# A minibinder against a DUF5580 domain-containing protein

The binder covers a largely helical surface of the DUF5580 domain-containing protein from Callorhinchus milii, where leucine, isoleucine and tyrosine side chains lie among arginines. Every structure here is a prediction, and each verdict on binding is computed from the modelled interface, not measured.

Target sequence: MKDKNHNSGVDNPSRGGKVLKIPGKIRRLESESMMEQDKESKLQEKNWIDRFTRLERALHLLDNRTAGGLYQCEARRVINNYNLIHHLNLRPQKIQEALDQFQSNGKVIVEPILQYLKEL

Starting binder, 90 residues: SKKEKELIKIVEEFVDKTIKVLKKEGNEEDVKEVKNLWKKAKKVAKEAGLELNPEFYINIIEMIVLEAGGEDEEIYELLDEYKEKLKKYA

Predicted starting complex, target first:
């Protein structure tokens, strides 16, 4: 018996931000919904890590081209662009904290900035 | 907004496809699609009432160069020239 359409498409929660908490989704069909949601959550986490890796490579390349002389404003610009285009969901305050915390003489220290942004 | 999210999605496709072409992993159809995606992005931005800031365009190009250009100095020189030209429209 082959069912033609059992896509991972649990009902799209985009109807309204709080609709994700629909009680029916939590009820007795939870086991299948929870497995599908967990699988999608892990896929989303992997995709995020892949997109964040693009930022890491870009920022390291820029840092190398400036011989470790990357200014805070330049680093912020690149981080903000990747955050916007690749949906990294980094909060502006976290970005500012990273840039302020990990610098030497007004020039950023790229590796700890990236580690800070990668963690919650 | 919904229209801004649509625009960003189109730009993301444009960036990825352009990187593919610049890394010589694309074909002639990819080149055509790059041009079409750019035209589409400009059209969606205009329809949404969003006039894309020239700085936004520069930042998109910079992302592409950083990922596709590697250590090719001529690509970075072209990026700098393009940045200067786009400042005239700011």
């Amino acid at each position: 018996m082959k069912d033609k359409n059992h896509n991972s498409g649990v009902d799209n929660p985009s109807r309204g931000g709080k609709v994700l908490k629909i009680p029916g989704k939590i009820r007795r069909l939870e086991s299948e919904s929870m497995m599908e949601q967990d699988k999608e959550s892990k896929l989303q986490e992997k995709n995020w890590i892949d997109r964040f890796t693009r930022l890491e490579r870009a920022l390291h390349l820029l840092d190398n081209r400036t011989a470790g002389g990357l200014y805070q404003c330049e680093a912020r610009r690149v981080i903000n662009n990747y955050n916007l285009i690749h949906h990294l969901n980094l909060r502006p305050q976290k970005i500012q904290e990273a840039l302020d915390q990990f610098q030497s003489n007004g020039k950023v220290i790229v590796e700890p900035i990236l580690q800070y942004l990668k963690e919650l | 907004s919904k229209k801004e999210k649509e625009l960003i999605k189109i730009v993301e496709e444009f960036v990825d496809k352009t990187i593919k072409v610049l890394k010589k992993e694309g074909n002639e159809e990819d080149v055509k699609e790059v041009k079409n995606l750019w035209k589409k992005a400009k059209k969606v931005a205009k329809e949404a009432g969003l006039e894309l800031n020239p700085e936004f365009y520069i930042n998109i190009i910079e992302m592409i160069v950083l990922e596709a250009g590697g250590e090719d100095e001529e690509i970075y020189e072209l990026l700098d020239e393009y940045k200067e030209k786009l400042k005239k429209y700011a």

Each step makes one or more swaps in the binder and compares the result with the parent sequence, the best design up to that point.

## Step 1: Asp16Tyr

Asp16, on the binder's first helix, forms a salt bridge with the target's Arg54. The Asp16Tyr variant is predicted to lose much of its affinity. It has no reliable bound arrangement, probably because tyrosine removes the charge that pairs with the arginine and adds a bulky ring.

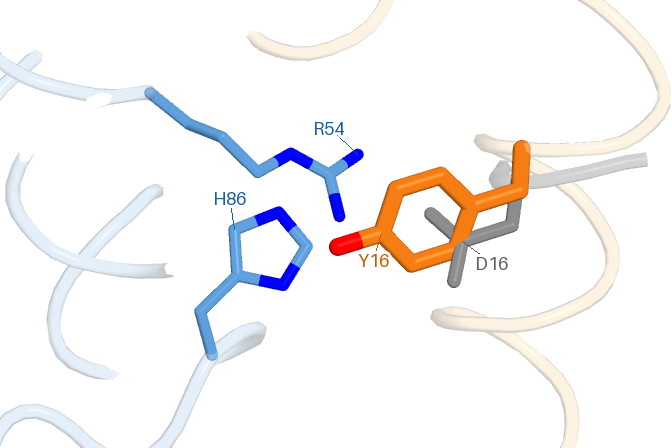
Asp16Tyr overlaid on the parent's pose near target Arg54 and His86, with the old side chain gray, the new one orange and target residues blue. Throughout, dashed lines are the polar contacts of just the one model drawn; the text follows the consensus of the predictions, so the two can differ.

## Step 2: Ile8Ser

Ile8, also on the first helix, rests against the target's Leu84 and Ile85. The predicted effect of Ile8Ser on affinity is strongly detrimental. Serine makes a hydrogen bond to His87 in a target loop, but this apparently cannot repay the loss of hydrophobic packing.

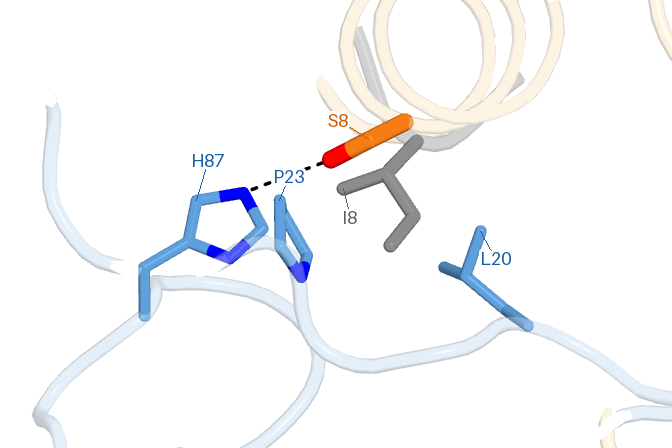
Ile8Ser, with the old binder overlaid on the new pose, and target Leu20, Pro23 and His87.

## Step 3: Glu51Pro

The binder's Glu51 sits in a loop and has no consistent contact with the target. In the predictions, the Glu51Pro variant performs far worse than the parent sequence. No dependable complex emerges, and lost contacts cannot explain that. Proline restricts the backbone, so it may disturb how the loop positions the neighboring helices.

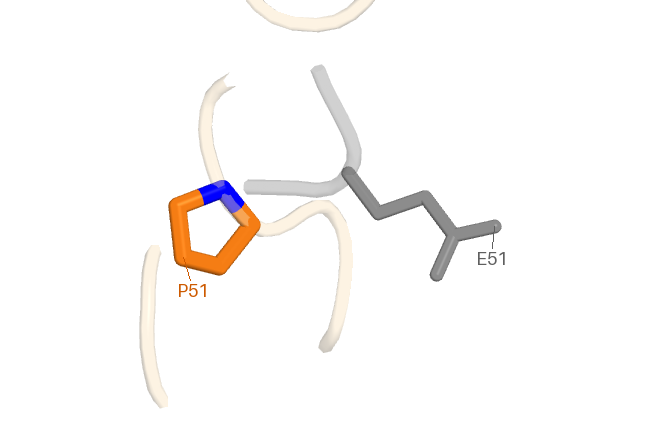
Glu51Pro overlaid on the parent's pose, with no target residue near enough to draw.

## Step 4: Glu67Trp

Glu67, on the binder's third helix, lies against the target's Arg54 and Tyr82, forming a salt bridge with the former and a hydrogen bond with the latter. For the Glu67Trp variant, we'd expect binding to be much weaker than the parent's. Its placement on the target is uncertain. A large, neutral ring presumably cannot stand in for a carboxylate that serves both partners.

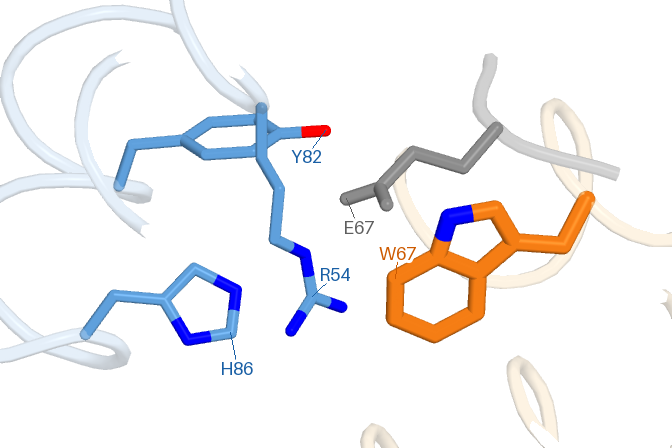
Glu67Trp overlaid on the parent's pose, with target Arg54, Tyr82 and His86.

## Step 5: Glu62Gln

The binder's Glu62, on the third helix, pairs with the target's Arg77 in a salt bridge. The modelled grip of the Glu62Gln variant loosens sharply. Glutamine only grazes the target's Leu62, Arg77 and Val78, and the binder's Lys83 no longer sits close to the like-charged Arg77. Because glutamine keeps nearly the same shape, the missing negative charge is the likely cause.

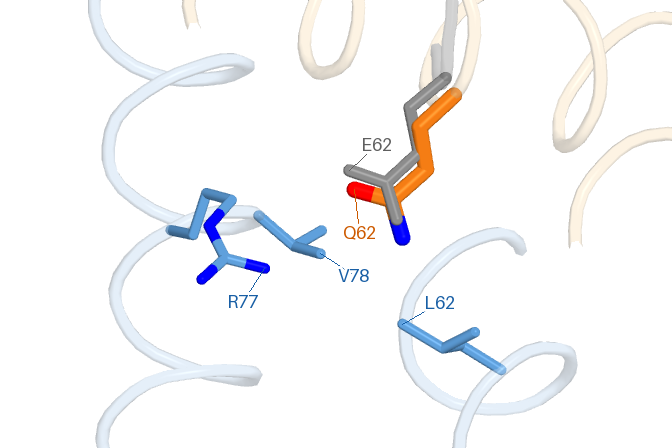
Glu62Gln with target Leu62, Arg77 and Val78.

## Step 6: Met63Lys

Met63, on the binder's third helix, nestles against the target's Asn81, Tyr82, Ile85 and His86. The Met63Lys variant is predicted to suffer a large loss of affinity. The model finds no convincing way to dock it. Lysine is long and flexible like methionine, but burying its charge in this partly hydrophobic site is probably costly.

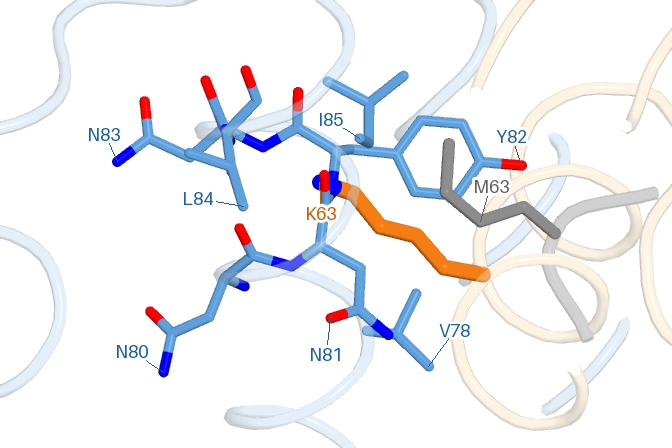
Met63Lys overlaid on the parent's pose, with target residues including Asn81, Tyr82 and Ile85.

## Step 7: Glu67Lys

This swap reverses the charge of binder Glu67, the partner of the target's Arg54 and Tyr82. The computed effect of Glu67Lys on affinity is severely detrimental. The bound position is again unresolved. Lysine may be repelled by Arg54, but neutral tryptophan also fares badly here, so losing the carboxylate is the simplest explanation for both.

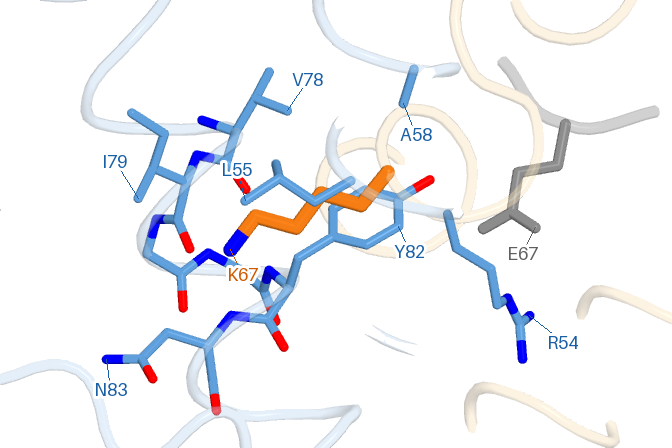
Glu67Lys overlaid on the parent's pose, with target residues including Arg54, Ala58 and Tyr82.

## Step 8: Ile75Leu, Tyr76Trp and Tyr82Met

These swaps all lie on the binder's fourth helix. Tyr76 leans on the target's Arg65, while the binder's Ile75 and Tyr82 make no lasting contact. Against the target, this variant is predicted to perform far worse than the parent sequence.

Trp76 touches the target's Leu62 as well as Arg65, and Leu75 and Met82 stay off the interface. However, the binder shifts: its Ile8 leaves target Leu84, and its Val11 and Glu12 leave target Ile85. The swaps may alter packing within the binder, though none can be blamed individually.

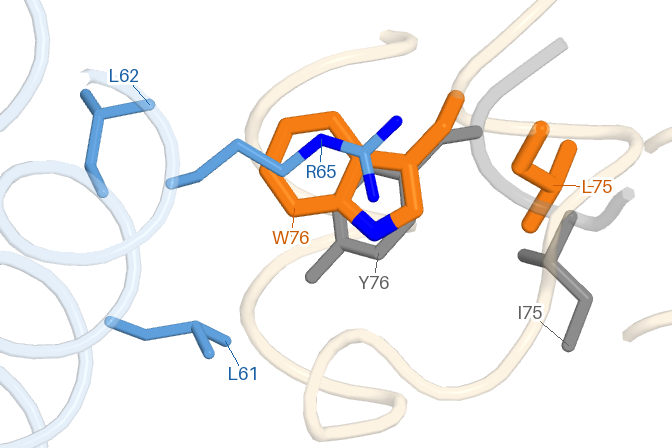
Tyr76Trp and Ile75Leu with target Leu61, Leu62 and Arg65.

## Step 9: Glu12Leu, Glu67Arg and Tyr76Trp

In the parent, Glu12 on the first helix touches target Ile85, Glu67 bonds with target Arg54 and Tyr82, and Tyr76 meets target Arg65. For this variant, we'd expect far weaker binding than the parent's. It yields no trustworthy complex. Glu67Arg is a plausible culprit, given the single swaps at that position, but its effect is not isolated.

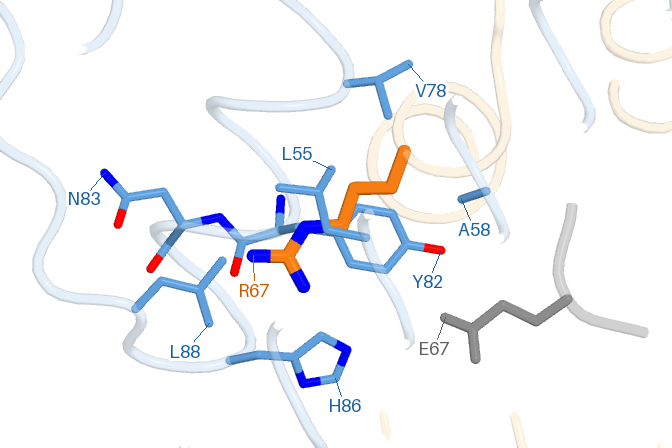
Glu67Arg overlaid on the parent's pose, with target residues including Ala58, Tyr82 and His86.

## Step 10: Glu12Asp

This swap shortens binder Glu12, which lies against the target's Ile85, and keeps its charge. The predicted grip of the Glu12Asp variant loosens greatly. Aspartate hydrogen-bonds to target His86 instead of packing on Ile85, and the binder's Asn59 loses its contact with target Arg77. Shorter reach and aspartate's poorer fit in helices may contribute, although the contacts do not fully explain so large a drop.

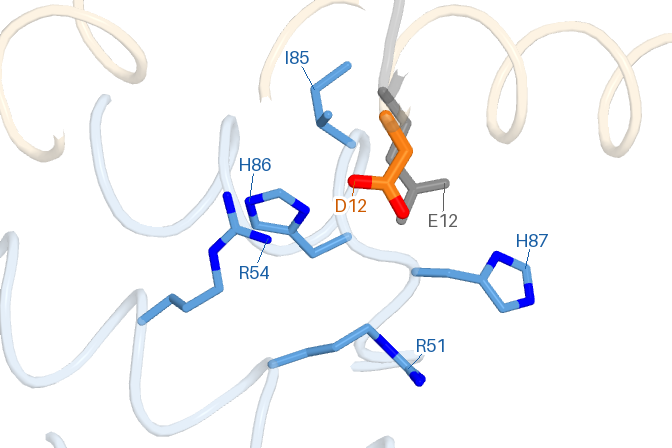
Glu12Asp with target residues including Ile85, His86 and His87.

## Step 11: Asp16His

Histidine replaces binder Asp16, the first helix's salt-bridge partner for target Arg54. The Asp16His variant is expected to lose a great deal of affinity. It cannot be placed on the target with confidence. Like tyrosine, histidine brings a ring and no negative charge, which suggests that this parent relies on a small acid here.

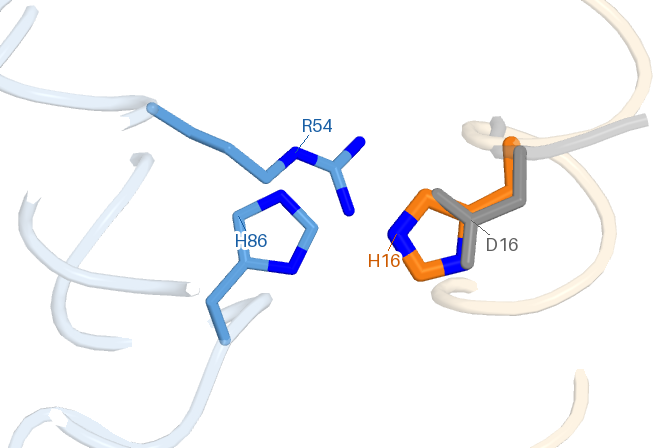
Asp16His overlaid on the parent's pose, with target Arg54 and His86.

## Step 12: Glu55Val, Phe56Glu and Tyr76Phe

On the binder's third helix, Glu55 brushes target Arg77 and Phe56 sits against target Ile85. Binder Tyr76 contacts target Arg65. The predicted effect of these swaps on affinity is heavily detrimental. No clear binding mode remains. Putting a charge in place of a hydrophobic ring beside Ile85 looks the most disruptive, but the other swaps may share responsibility.

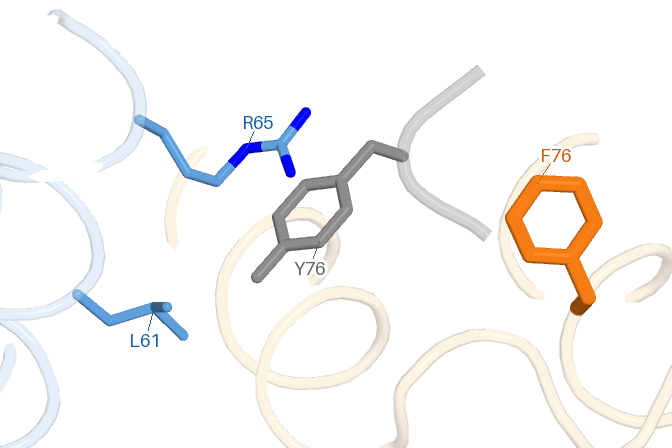
Tyr76Phe overlaid on the parent's pose, with target Leu61 and Arg65.

## Step 13: Val15Ile, Tyr76Trp and Lys83Arg

Val15, on the binder's first helix, makes only glancing contact with target Arg54. On the fourth helix, Tyr76 lies against target Arg65, and Lys83 is near the similarly charged target Arg77. In the predictions, this variant performs better than the parent sequence and takes its place.

Ile15 packs against target Ile85, and Trp76 spans target Leu62 and Arg65. Arg83 still faces a like charge, but now also packs against Arg77. The added packing probably helps, though no single swap can take the credit. Trp76 also appears in the much poorer variants of steps 8 and 9, so it is no guarantee of improvement.

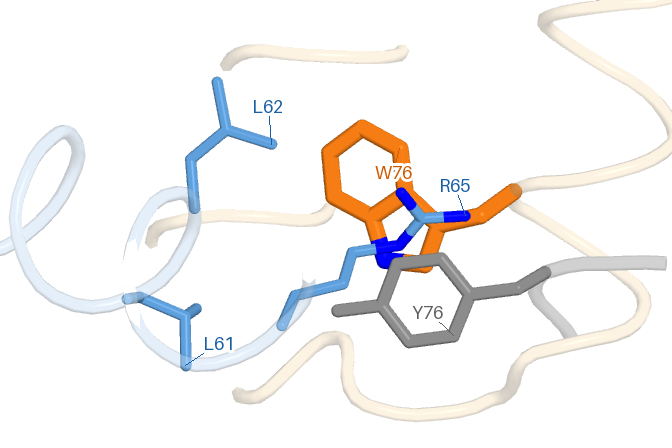
Tyr76Trp with target Leu61, Leu62 and Arg65.

## Step 14: Lys5Arg, Asn59Thr and Glu71Leu

Asn59, on the binder's third helix, contacts the target's Arg77 and Asn81. The binder's Lys5, on the first helix, and Glu71, in a loop, have no regular target partners. For this variant, we'd expect binding to be much weaker than the new parent's.

Thr59 packs against Asn81 and hydrogen-bonds to it, but no longer packs against Arg77. Arg5 and Leu71 remain off the interface, while binder Glu12 gains contact with target His86. The lost Arg77 contact may matter, as may the loop's lost negative charge, but the causes cannot be separated.

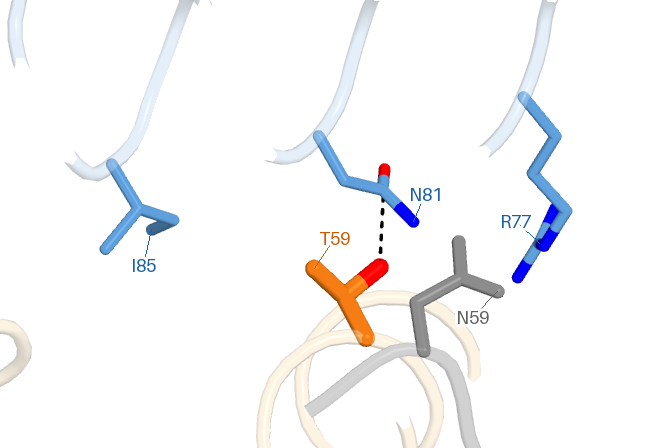
Asn59Thr with target Arg77, Asn81 and Ile85.

## Step 15: Leu66Ala, Glu67Ile and Glu77Arg

Leu66, on the binder's third helix, fits against the target's Ala58, Leu61 and Val78, and neighboring Glu67 engages target Arg54 and Tyr82. The binder's Glu77, on the fourth helix, has no stable contact. The computed grip of this variant loosens drastically. It has no well-defined position on the target, plausibly because it gives up hydrophobic bulk and a salt bridge together while adding positive charge.

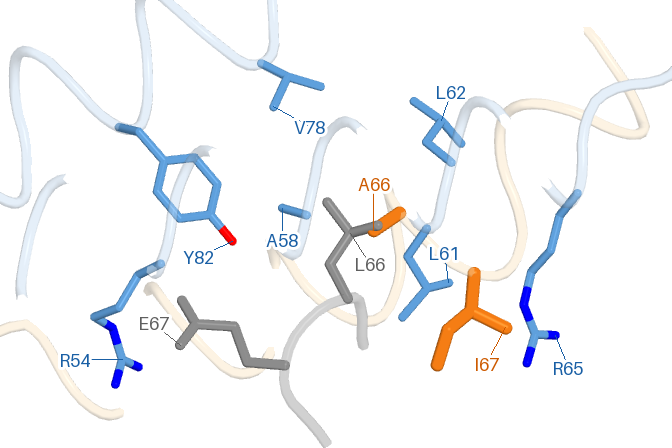
Leu66Ala and Glu67Ile with target residues including Arg54, Ala58, Leu61, Val78 and Tyr82.

## Step 16: Phe14Lys

Phe14, on the binder's first helix, makes no sustained contact with the target. The Phe14Lys variant is predicted to gain affinity, and it becomes the parent sequence.

Lys14 does not engage the target either, but the pose changes. Binder Ile8 leaves target Leu84 and Ile85, and binder Val11 also leaves Ile85. The second helix steps in: its Glu33 forms a salt bridge with target Arg54, and its Lys40 packs against target Ile85 and hydrogen-bonds to His86. The benefit seems indirect, perhaps because replacing the hydrophobic ring changes how the binder's helices sit together.

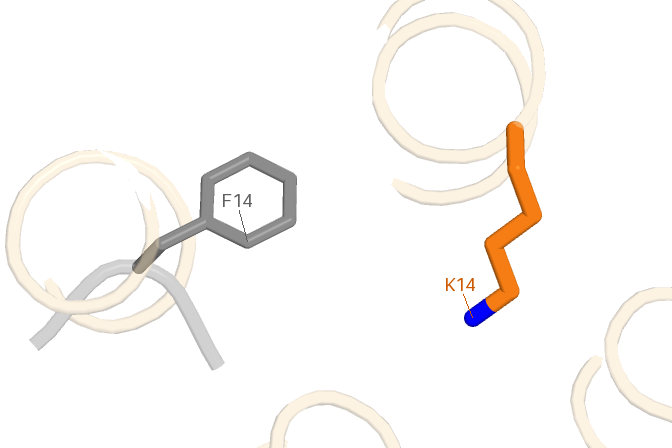
Phe14Lys, with the old binder overlaid on the new pose and no target residue near enough to draw.

## Step 17: Glu33Asp

This swap shortens Glu33, the second-helix residue now paired with target Arg54. Essentially no effect on affinity is expected from Glu33Asp, and the parent sequence stays. Aspartate keeps the salt bridge, although binder Lys40 stops packing against target Ile85 and His86. Side-chain length appears to matter little here when the charge is retained.

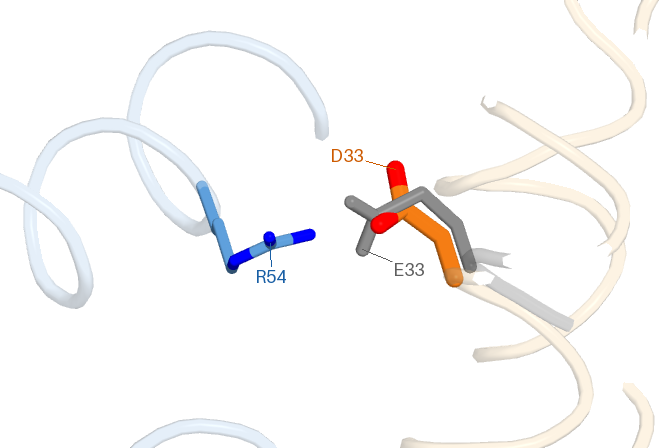
Glu33Asp with target Arg54.

## The resulting design

The best design comes from step 16 and carries Phe14Lys, Val15Ile, Tyr76Trp and Lys83Arg. It is predicted to bind far better than the starting binder, and its interface is modelled with confidence.

Final binder: SKKEKELIKIVEEKIDKTIKVLKKEGNEEDVKEVKNLWKKAKKVAKEAGLELNPEFYINIIEMIVLEAGGEDEEIWELLDEYREKLKKYA

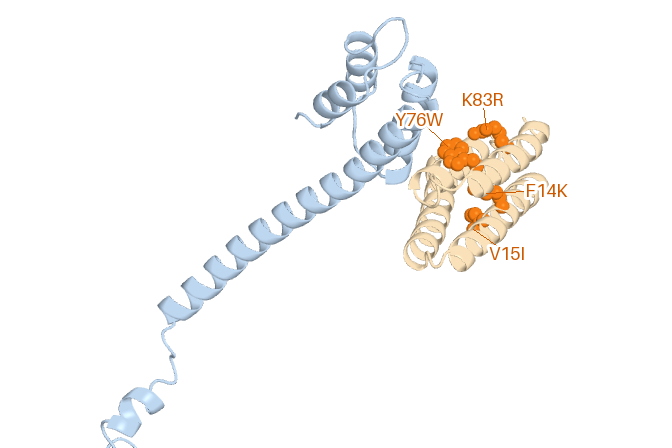
The whole final complex, with the target pale blue, the binder pale orange and side chains that differ from the start as orange spheres.

## What this target wants from a binder

The predictions favor acidic side chains facing the target's arginines. Binder Glu62 pairs with Arg77, and even glutamine is a poor substitute. Binder Glu67 pairs with Arg54 and hydrogen-bonds to target Tyr82 and His86, and every variant replacing it fares far worse. Position 33 also serves Arg54, with either glutamate or aspartate. Binder Glu73 pairs with target Arg65, though it is never varied.

Between these charges, the models favor hydrophobic packing. Binder Met63 sits against target Asn81, Tyr82 and Ile85, while Leu66 covers target Ala58, Leu61, Leu62 and Val78. The target's Leu84 and Ile85 are met by binder Val44 and Phe56, with Ile60 and Lys40 also against Ile85. Binder Asn59 adds a hydrogen bond to target Asn81, and Trp76 lays a broad ring on target Arg65.

The predictions argue against removing the acids at binder positions 62 and 67, putting lysine at 63, or placing proline in the loop at 51. Ile8, Glu12 and Asp16 are sensitive in the starting pose but are not among the final contacts, so their lessons may not transfer. Positions away from the interface also deserve attention, since a swap there can change which helix meets the target.